Target: an outer membrane beta-barrel protein from Ignavibacteriales.

Target sequence: MKKILTLSLVLFLLQTGSINYFAQDIGFGAGLMLGEPTGLSGKYWLDKTNAIDFGLGIAIFEDAVRMTFHADYLYHNWNLVETNFVMPIYYGFGARFRFREGRNGSFGIRGVLGATLFLKEEPVDIFFEIAPAFRLFPNTALDFDFALGGRYYFEIH

Starting minibinder: DEPKLKAAISSLAVAVKATRKAMELSFNDDDDDEEKQAKRLSAGIEAGLASGQAFINIVDFLN

Predicted structure:
Amino acid sequence: MKKILTLSLVLFLLQTGSINYFAQDIGFGAGLMLGEPTGLSGKYWLDKTNAIDFGLGIAIFEDAVRMTFHADYLYHNWNLVETNFVMPIYYGFGARFRFREGRNGSFGIRGVLGATLFLKEEPVDIFFEIAPAFRLFPNTALDFDFALGGRYYFEIH
Amino acid sequence: DEPKLKAAISSLAVAVKATRKAMELSFNDDDDDEEKQAKRLSAGIEAGLASGQAFINIVDFLN
């Protein structure tokens, strides 16, 4: 009886602490970016150091639409820049997908290096990144992607 | 500080213009032509550098 109750309490505490600790600190940000892609930006923080970002860009030229999607896994170093601001430097890797009317879709991989500036009094970041991209399909090519943007952060439960 | 704000706005305008050019050159990016691929890559690097300068100026203004 006491062993089962003790184990149940430990499991409850581990689960509660783990969920609250990872989910409450930073959360999810959504915003806009300029670059390749130009459009919507999202960032979901897994913990203090690791995040997944997402990008969705739309380009329209002569009535044709191109959509670009990327997702990246990012690692953040909070100690590289000592300023009055909170400005972690981040790096990582990801994937890029492009779709255009009347053409084959494409797939590539991304390397990412960037910085994000967290404003002190607002739940907002401003970021800049470069992302060399290597397209693998339908044919090989090298691109230099980049983005400058900003996001508003929401608390996630 | 008005000079830092002007620098941030001006560099952002340069970044927008360079990005528009890079997006135009990259719209049909499945071309095998080596000259066109080099132009797309060069335009991307130029726009990335302009955007990086705009970021630096924004940080300087906010500091």
């Amino acid at each position: 009886m006491k062993k089962i109750l003790t184990l149940s309490l430990v499991l409850f505490l581990l689960q509660t602490g783990s969920i609250n600790y990872f989910a409450q600190d930073i959360g999810f940000g959504a915003g806009l970016m300029l670059g390749e892609p130009t459009g919507l930006s999202g960032k979901y923080w897994l913990d203090k150091t690791n995040a997944i970002d997402f990008g969705l860009g739309i380009a329209i030229f002569e009535d044709a639409v191109r959509m670009t999607f990327h997702a990246d896994y990012l690692y953040h170093n909070w100690n590289l820049v000592e300023t009055n601001f909170v400005m972690p430097i981040y790096y990582g890797f990801g994937a890029r997908f492009r779709f255009r009317e009347g053409r084959n879709g494409s797939f590539g991989i991304r390397g990412v290096l960037g910085a994000t500036l967290f404003l002190k009094e607002e739940p907002v970041d401003i970021f800049f990144e470069i992302a060399p991209a290597f397209r693998l399909f339908p044919n090989t090519a090298l691109d230099f992607d980049f983005a400058l943007g900003g996001r508003y952060y929401f608390e996630i439960h | 500080d008005e000079p830092k704000l002007k620098a941030a706005i001006s560099s952002l305008a340069v970044a927008v213009k360079a990005t528009r050019k890079a997006m135009e050159l990259s719209f049909n990016d499945d071309d095998d032509d080596e000259e066109k691929q080099a132009k797309r890559l060069s335009a991307g690097i130029e726009a990335g550098l302009a955007s990086g300068q705009a970021f630096i100026n924004i940080v300087d203004f906010l500091n």

All structures and binding outcomes here were computed, and none was measured.

## Step 1

The thing to know about Ala47→Leu with Ser51→Gly, in the binder's second helix, is that it greatly weakened the predicted interaction and was dropped. Leucine kept alanine's contact with target Phe146 and added Gly35, but glycine gave up serine's fit against Phe128 and Phe146. Binder Thr19 also lost Phe146, suggesting disturbed packing around that ring.

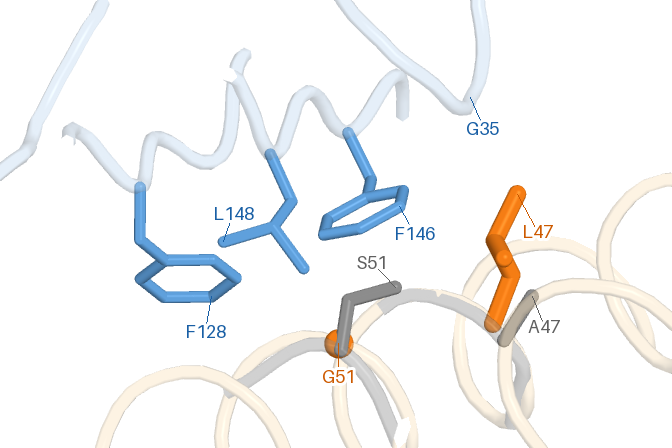
Ser51→Gly and Ala47→Leu near target Phe128 and Phe146, with old side chains gray, new ones orange and target residues blue. Here and below, any dashes link polar atoms that lie close in one sampled model; the text follows the consensus of the predictions, so the two can differ.

## Step 2

Modeled next was Asp29→Arg with Leu41→Phe, which appeared to leave binding unaffected and was not kept. In the binder's loop, arginine traded salt bridges with target Arg98 and Arg135 for a like-charge contact with Arg103, at surprisingly little cost. Phenylalanine, on the second helix, covered target Leu142, Asp143 and Phe144 as leucine had.

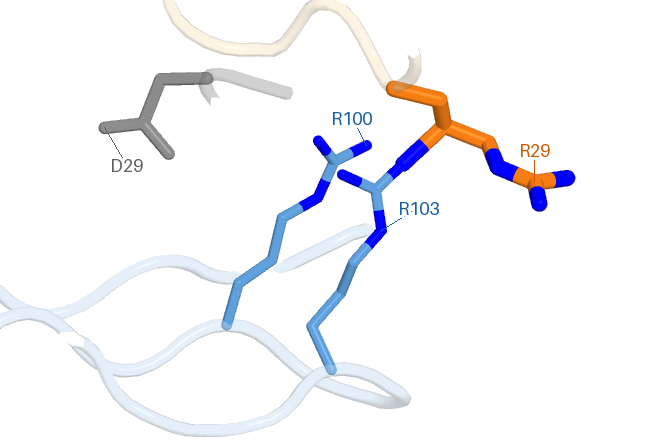
Asp29→Arg near target Arg100 and Arg103, with the old binder laid onto the new pose.

## Step 3

Versus the best design so far, the Val16→Ile, Phe55→Lys variant was predicted to be a far weaker binder and was discarded. It could not be placed reliably on the target. Val16, on the first helix, had touched target Leu34. Phe55, on the second, had lain against target Met87, Ala115, Ile126, Phe127, Phe128 and Leu148, a greasy patch that probably suited a charge poorly.

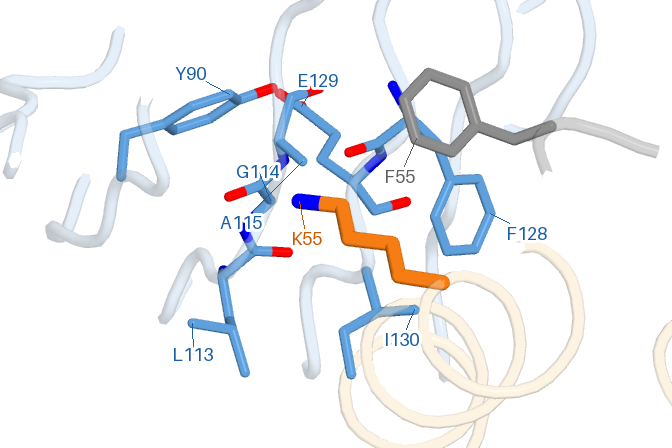
Phe55→Lys near target Ala115 and Phe128, with the variant laid onto the earlier design's pose.

## Step 4

Per the model, Met23→Ala with Asp29→Ala probably left recognition intact, and the pair was set aside. On the first helix, methionine had spanned target Glu36, Thr38 and Ala59, whereas alanine only grazed Glu36. Ala29 held no lasting contact. A new hydrogen bond from binder Asn63 to target Asn84 may have compensated in part.

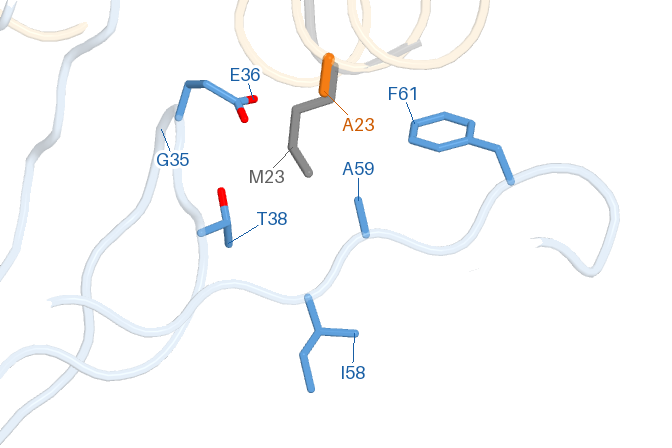
Met23→Ala near target Glu36, Thr38 and Ala59.

## Step 5

The Leu41→Gln, Phe55→Ser mutant was classed as strongly affinity-reducing in the prediction and was dropped. Glutamine still touched target Phe144 and hydrogen-bonded to the Leu142 backbone. Serine retained only Phe128 from the broad patch under Phe55. As in step 3, losing the ring was the likely cause, though neither step isolated it.

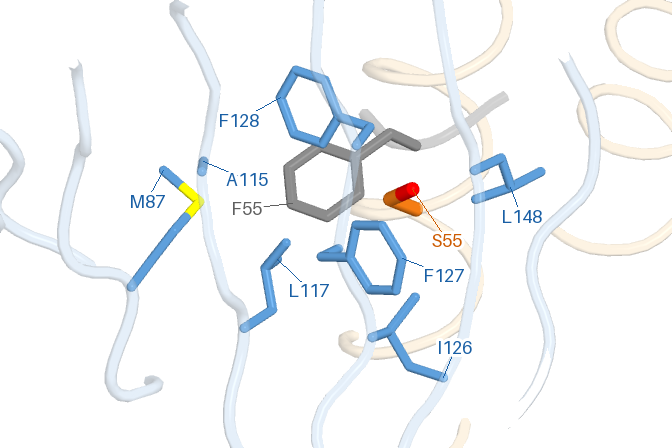
Phe55→Ser near target Met87, Ile126, Phe128 and Leu148.

## Step 6

With Leu41→His and Gly48→Ile, predicted engagement with the target remained steady, and neither mutation was kept. Histidine touched target Phe144 and hydrogen-bonded to the Leu142 backbone. Isoleucine reached target Ile130, Phe144 and Phe146 from a second-helix site where glycine had made only glancing contact. Binder Ile45 lost Phe144, perhaps offsetting that gain.

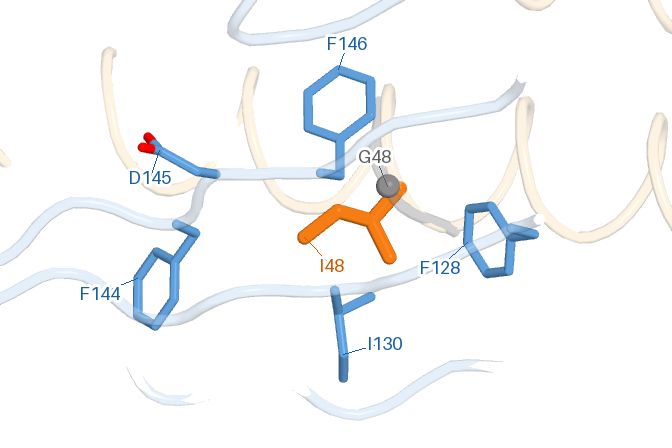
Gly48→Ile near target Ile130, Phe144 and Phe146.

## Step 7

The main point about Ser26→Asn with Phe27→Met is that it strengthened the predicted interaction, giving a new best design so far. At the first helix's end, asparagine kept the backbone hydrogen bond to target Arg66 but lost serine's side-chain bonds to Glu36 and Arg66. Methionine retained target Phe61, Ala64 and Arg66 from the ring's wider footprint.

The benefit may have come from the neighboring loop settling differently. Binder Asp29 gained a salt bridge with target Arg100, and binder Asn28 switched its hydrogen bond from Arg100 to Arg103.

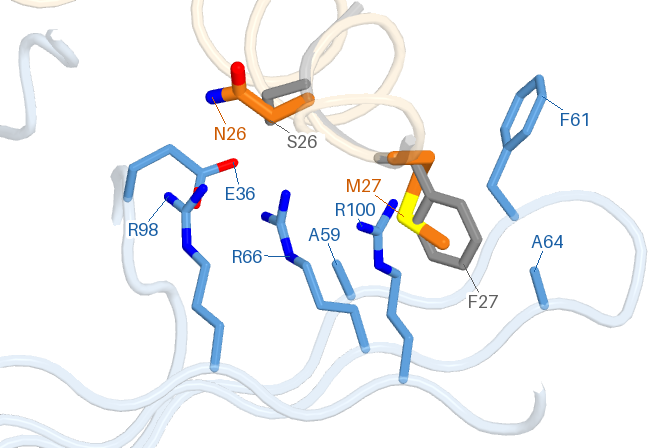
Phe27→Met and Ser26→Asn near target Glu36, Phe61, Arg66 and Arg100.

## Step 8

Leu41→His with Gly48→Ile was modeled on this new background, appeared to leave binding unaffected, and was not adopted. Histidine again bonded to the target's Leu142 backbone, and isoleucine again met Ile130, Phe144 and Phe146. No other contact was lost this time, so the Ile45 explanation from step 6 looked insufficient.

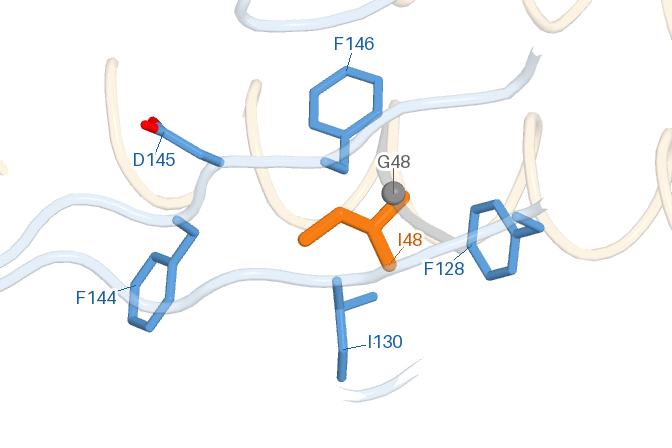
Gly48→Ile beside target Phe128, Ile130, Phe144 and Phe146.

## Step 9

Against the best design so far, the Leu12→Phe, Phe55→Tyr variant was predicted to bind about equally well and was not kept. On the first helix, Phe12 reached target Leu34 and Leu148, where leucine had only brushed Leu148. Tyrosine preserved Phe55's contacts and added hydrogen bonds to the backbone of target Leu117 and Ile126. The patch seemed to accept a hydroxyl provided the ring stayed.

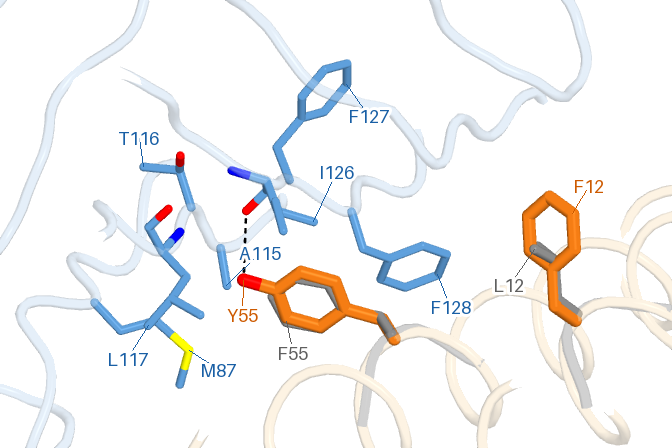
Phe55→Tyr and Leu12→Phe, with target Met87, Leu117, Ile126 and Phe128.

## Step 10

Per the model, Asp29→Glu with Asp32→Leu probably enhanced recognition, and both loop mutations were carried forward. The longer glutamate kept the salt bridge with target Arg98 and the backbone bond to Arg135. It gave up salt bridges with Arg100 and Arg135, but lay along Arg135 and hydrogen-bonded to Ser106. Leucine replaced a hydrogen bond to target Asn139 with packing. Closer fit may have outweighed the lost charge pairs, though the credit could not be divided.

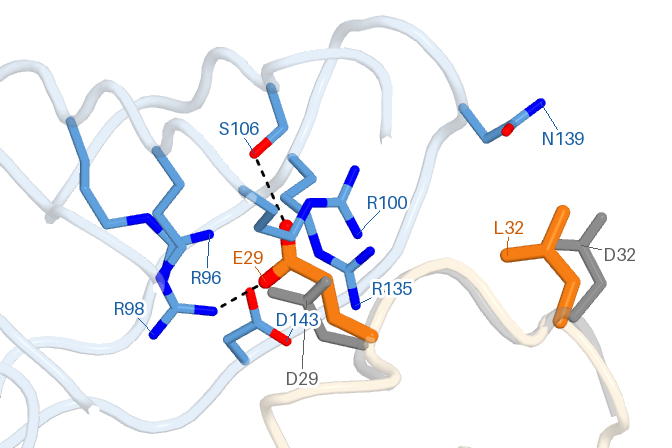
Asp29→Glu and Asp32→Leu near target Arg98, Ser106, Arg135 and Asn139.

## Step 11

On the updated design, Leu41→His with Gly48→Ile was classed as affinity-neutral by the model and left out. Histidine repeated its bond to the target's Leu142 backbone, while isoleucine touched Ile130 and Phe146. Filling the space beside glycine again brought no evident benefit.

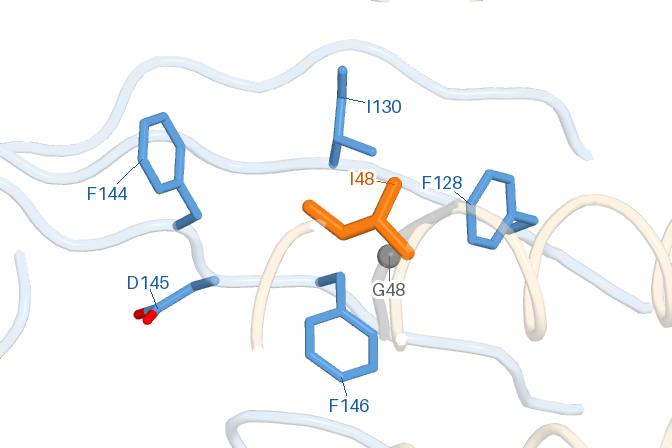
Gly48→Ile with target Ile130, Phe144 and Phe146.

## Step 12

With Met23→Gln and Gly48→Ile, predicted engagement faded sharply, and the pair was discarded. Glutamine kept target Glu36 and Phe61, lost Ala59, and hydrogen-bonded to Thr38 and the Gly35 backbone. Isoleucine met target Ile130 and Phe146 as before. Binder Glu29 lost its bond to Ser106, but that had happened harmlessly in step 11, so the contacts did not explain the drop.

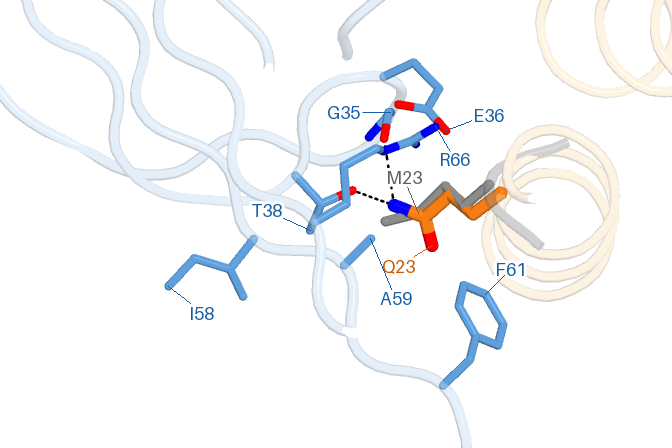
Met23→Gln near target Gly35, Glu36, Thr38 and Phe61.

## Step 13

What stood out about Met23→Gln with Leu41→His was that it left the predicted interaction about the same; it was not kept. Glutamine made the same contacts as in step 12, and histidine touched target Leu142 and Phe144. Since Gln23 and Ile48 had each been tolerated alongside His41, the earlier loss probably depended on the combination.

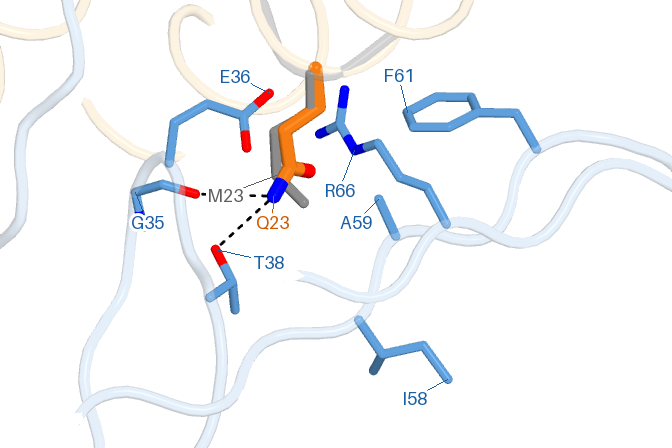
Met23→Gln beside target Gly35, Thr38, Ala59 and Phe61.

## Step 14

Modeled here was Glu29→Ala with Leu62→Val, which appeared to impair binding severely and was dropped. Alanine kept only the backbone bond to target Arg135, losing Arg98 and Ser106. Near the second helix's end, the shorter valine no longer reached target Phe85. Alanine at 29 had been tolerated in step 4, so either the altered loop now depended on glutamate or the Phe85 contact mattered.

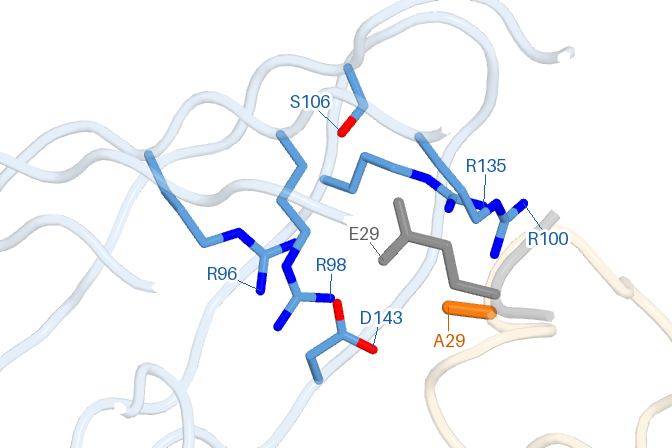
Glu29→Ala near target Arg98, Ser106 and Arg135.

## Step 15

Versus the best design so far, the Asn26→Ser, Glu29→Asp variant was predicted to be the weaker binder, and these reversions were not kept. Serine bonded to target Arg66 but lacked the bond to Glu36 that asparagine had by then formed. Aspartate paired with Arg135 instead of Arg98 and missed Ser106. Binder Met23 and Leu32 also lost contacts, suggesting that the longer side chains helped seat this region.

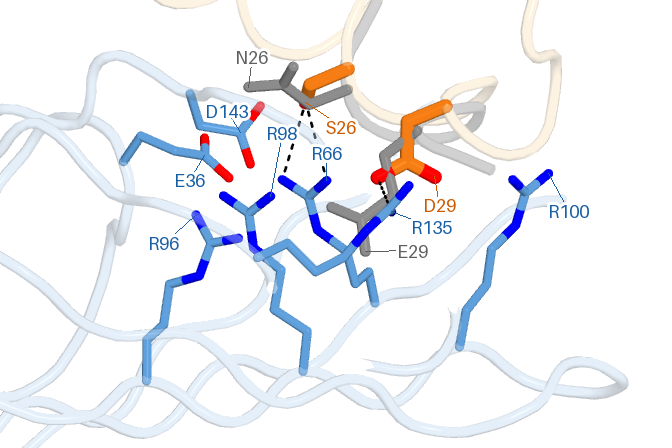
Glu29→Asp and Asn26→Ser near target Glu36, Arg66, Arg98 and Arg135.

## Step 16

Per the model, Glu29→Lys with Leu41→Phe probably impaired recognition greatly, and it was discarded. Phe41 matched leucine's contacts, but lysine lost glutamate's and only skimmed target Arg100 and Arg103. Binder Asp30 lost its salt bridge with Arg103, and Asn26 its bond to Arg66. Charge repulsion was plausible, but Arg29 had been tolerated alongside Phe41 in step 2, so any such sensitivity seemed specific to the altered loop.

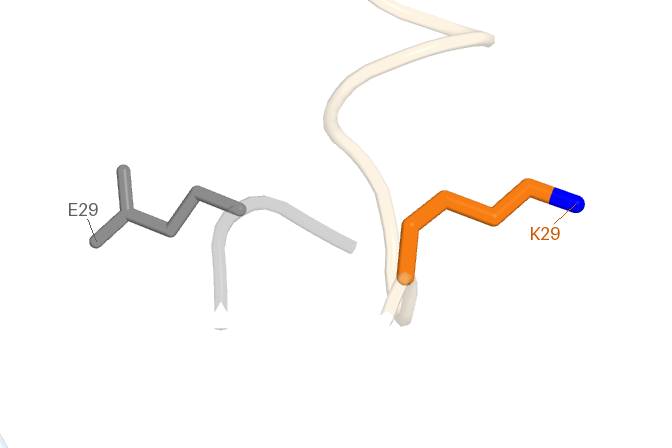
Glu29→Lys, with the old binder laid onto the new pose and no target residue close enough to draw.

## The final design

The best design overall came from step 10 and carried Ser26→Asn, Phe27→Met, Asp29→Glu and Asp32→Leu. It was predicted to bind far better than the start, with a confidently modeled interface.

Final sequence: DEPKLKAAISSLAVAVKATRKAMELNMNEDDLDEEKQAKRLSAGIEAGLASGQAFINIVDFLN

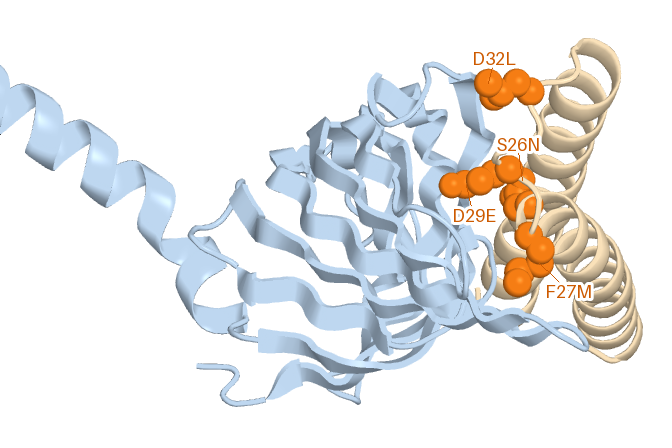
The whole final complex, with the target pale blue, the binder pale orange and the side chains that differ from the start as orange spheres.

## What this target wants

The predictions favored an aromatic ring, phenylalanine or tyrosine, at binder position 55, against the target's hydrophobic strands around Ile126 and Phe128. Binder Thr19, Ala47 and Ser51 sat closely against target Phe146 or Phe128, and Leu62 covered Phe85.

Near the target's arginines, they favored Asn26 and Met27 beside Arg66, followed by an acidic loop, with Glu29 facing Arg98 and Asp30 facing Arg100 and Arg103. Leu32 rested against target Asn139. Binder positions 23 and 41 were more permissive, and extra bulk at 12 or 48 brought no predicted gain.

The predictions argued against lysine or serine at 55, Leu47 with Gly51, Gln23 with Ile48, and replacing Glu29 in the final loop. All of this rested on paired mutations, so the role of any single residue remained an inference.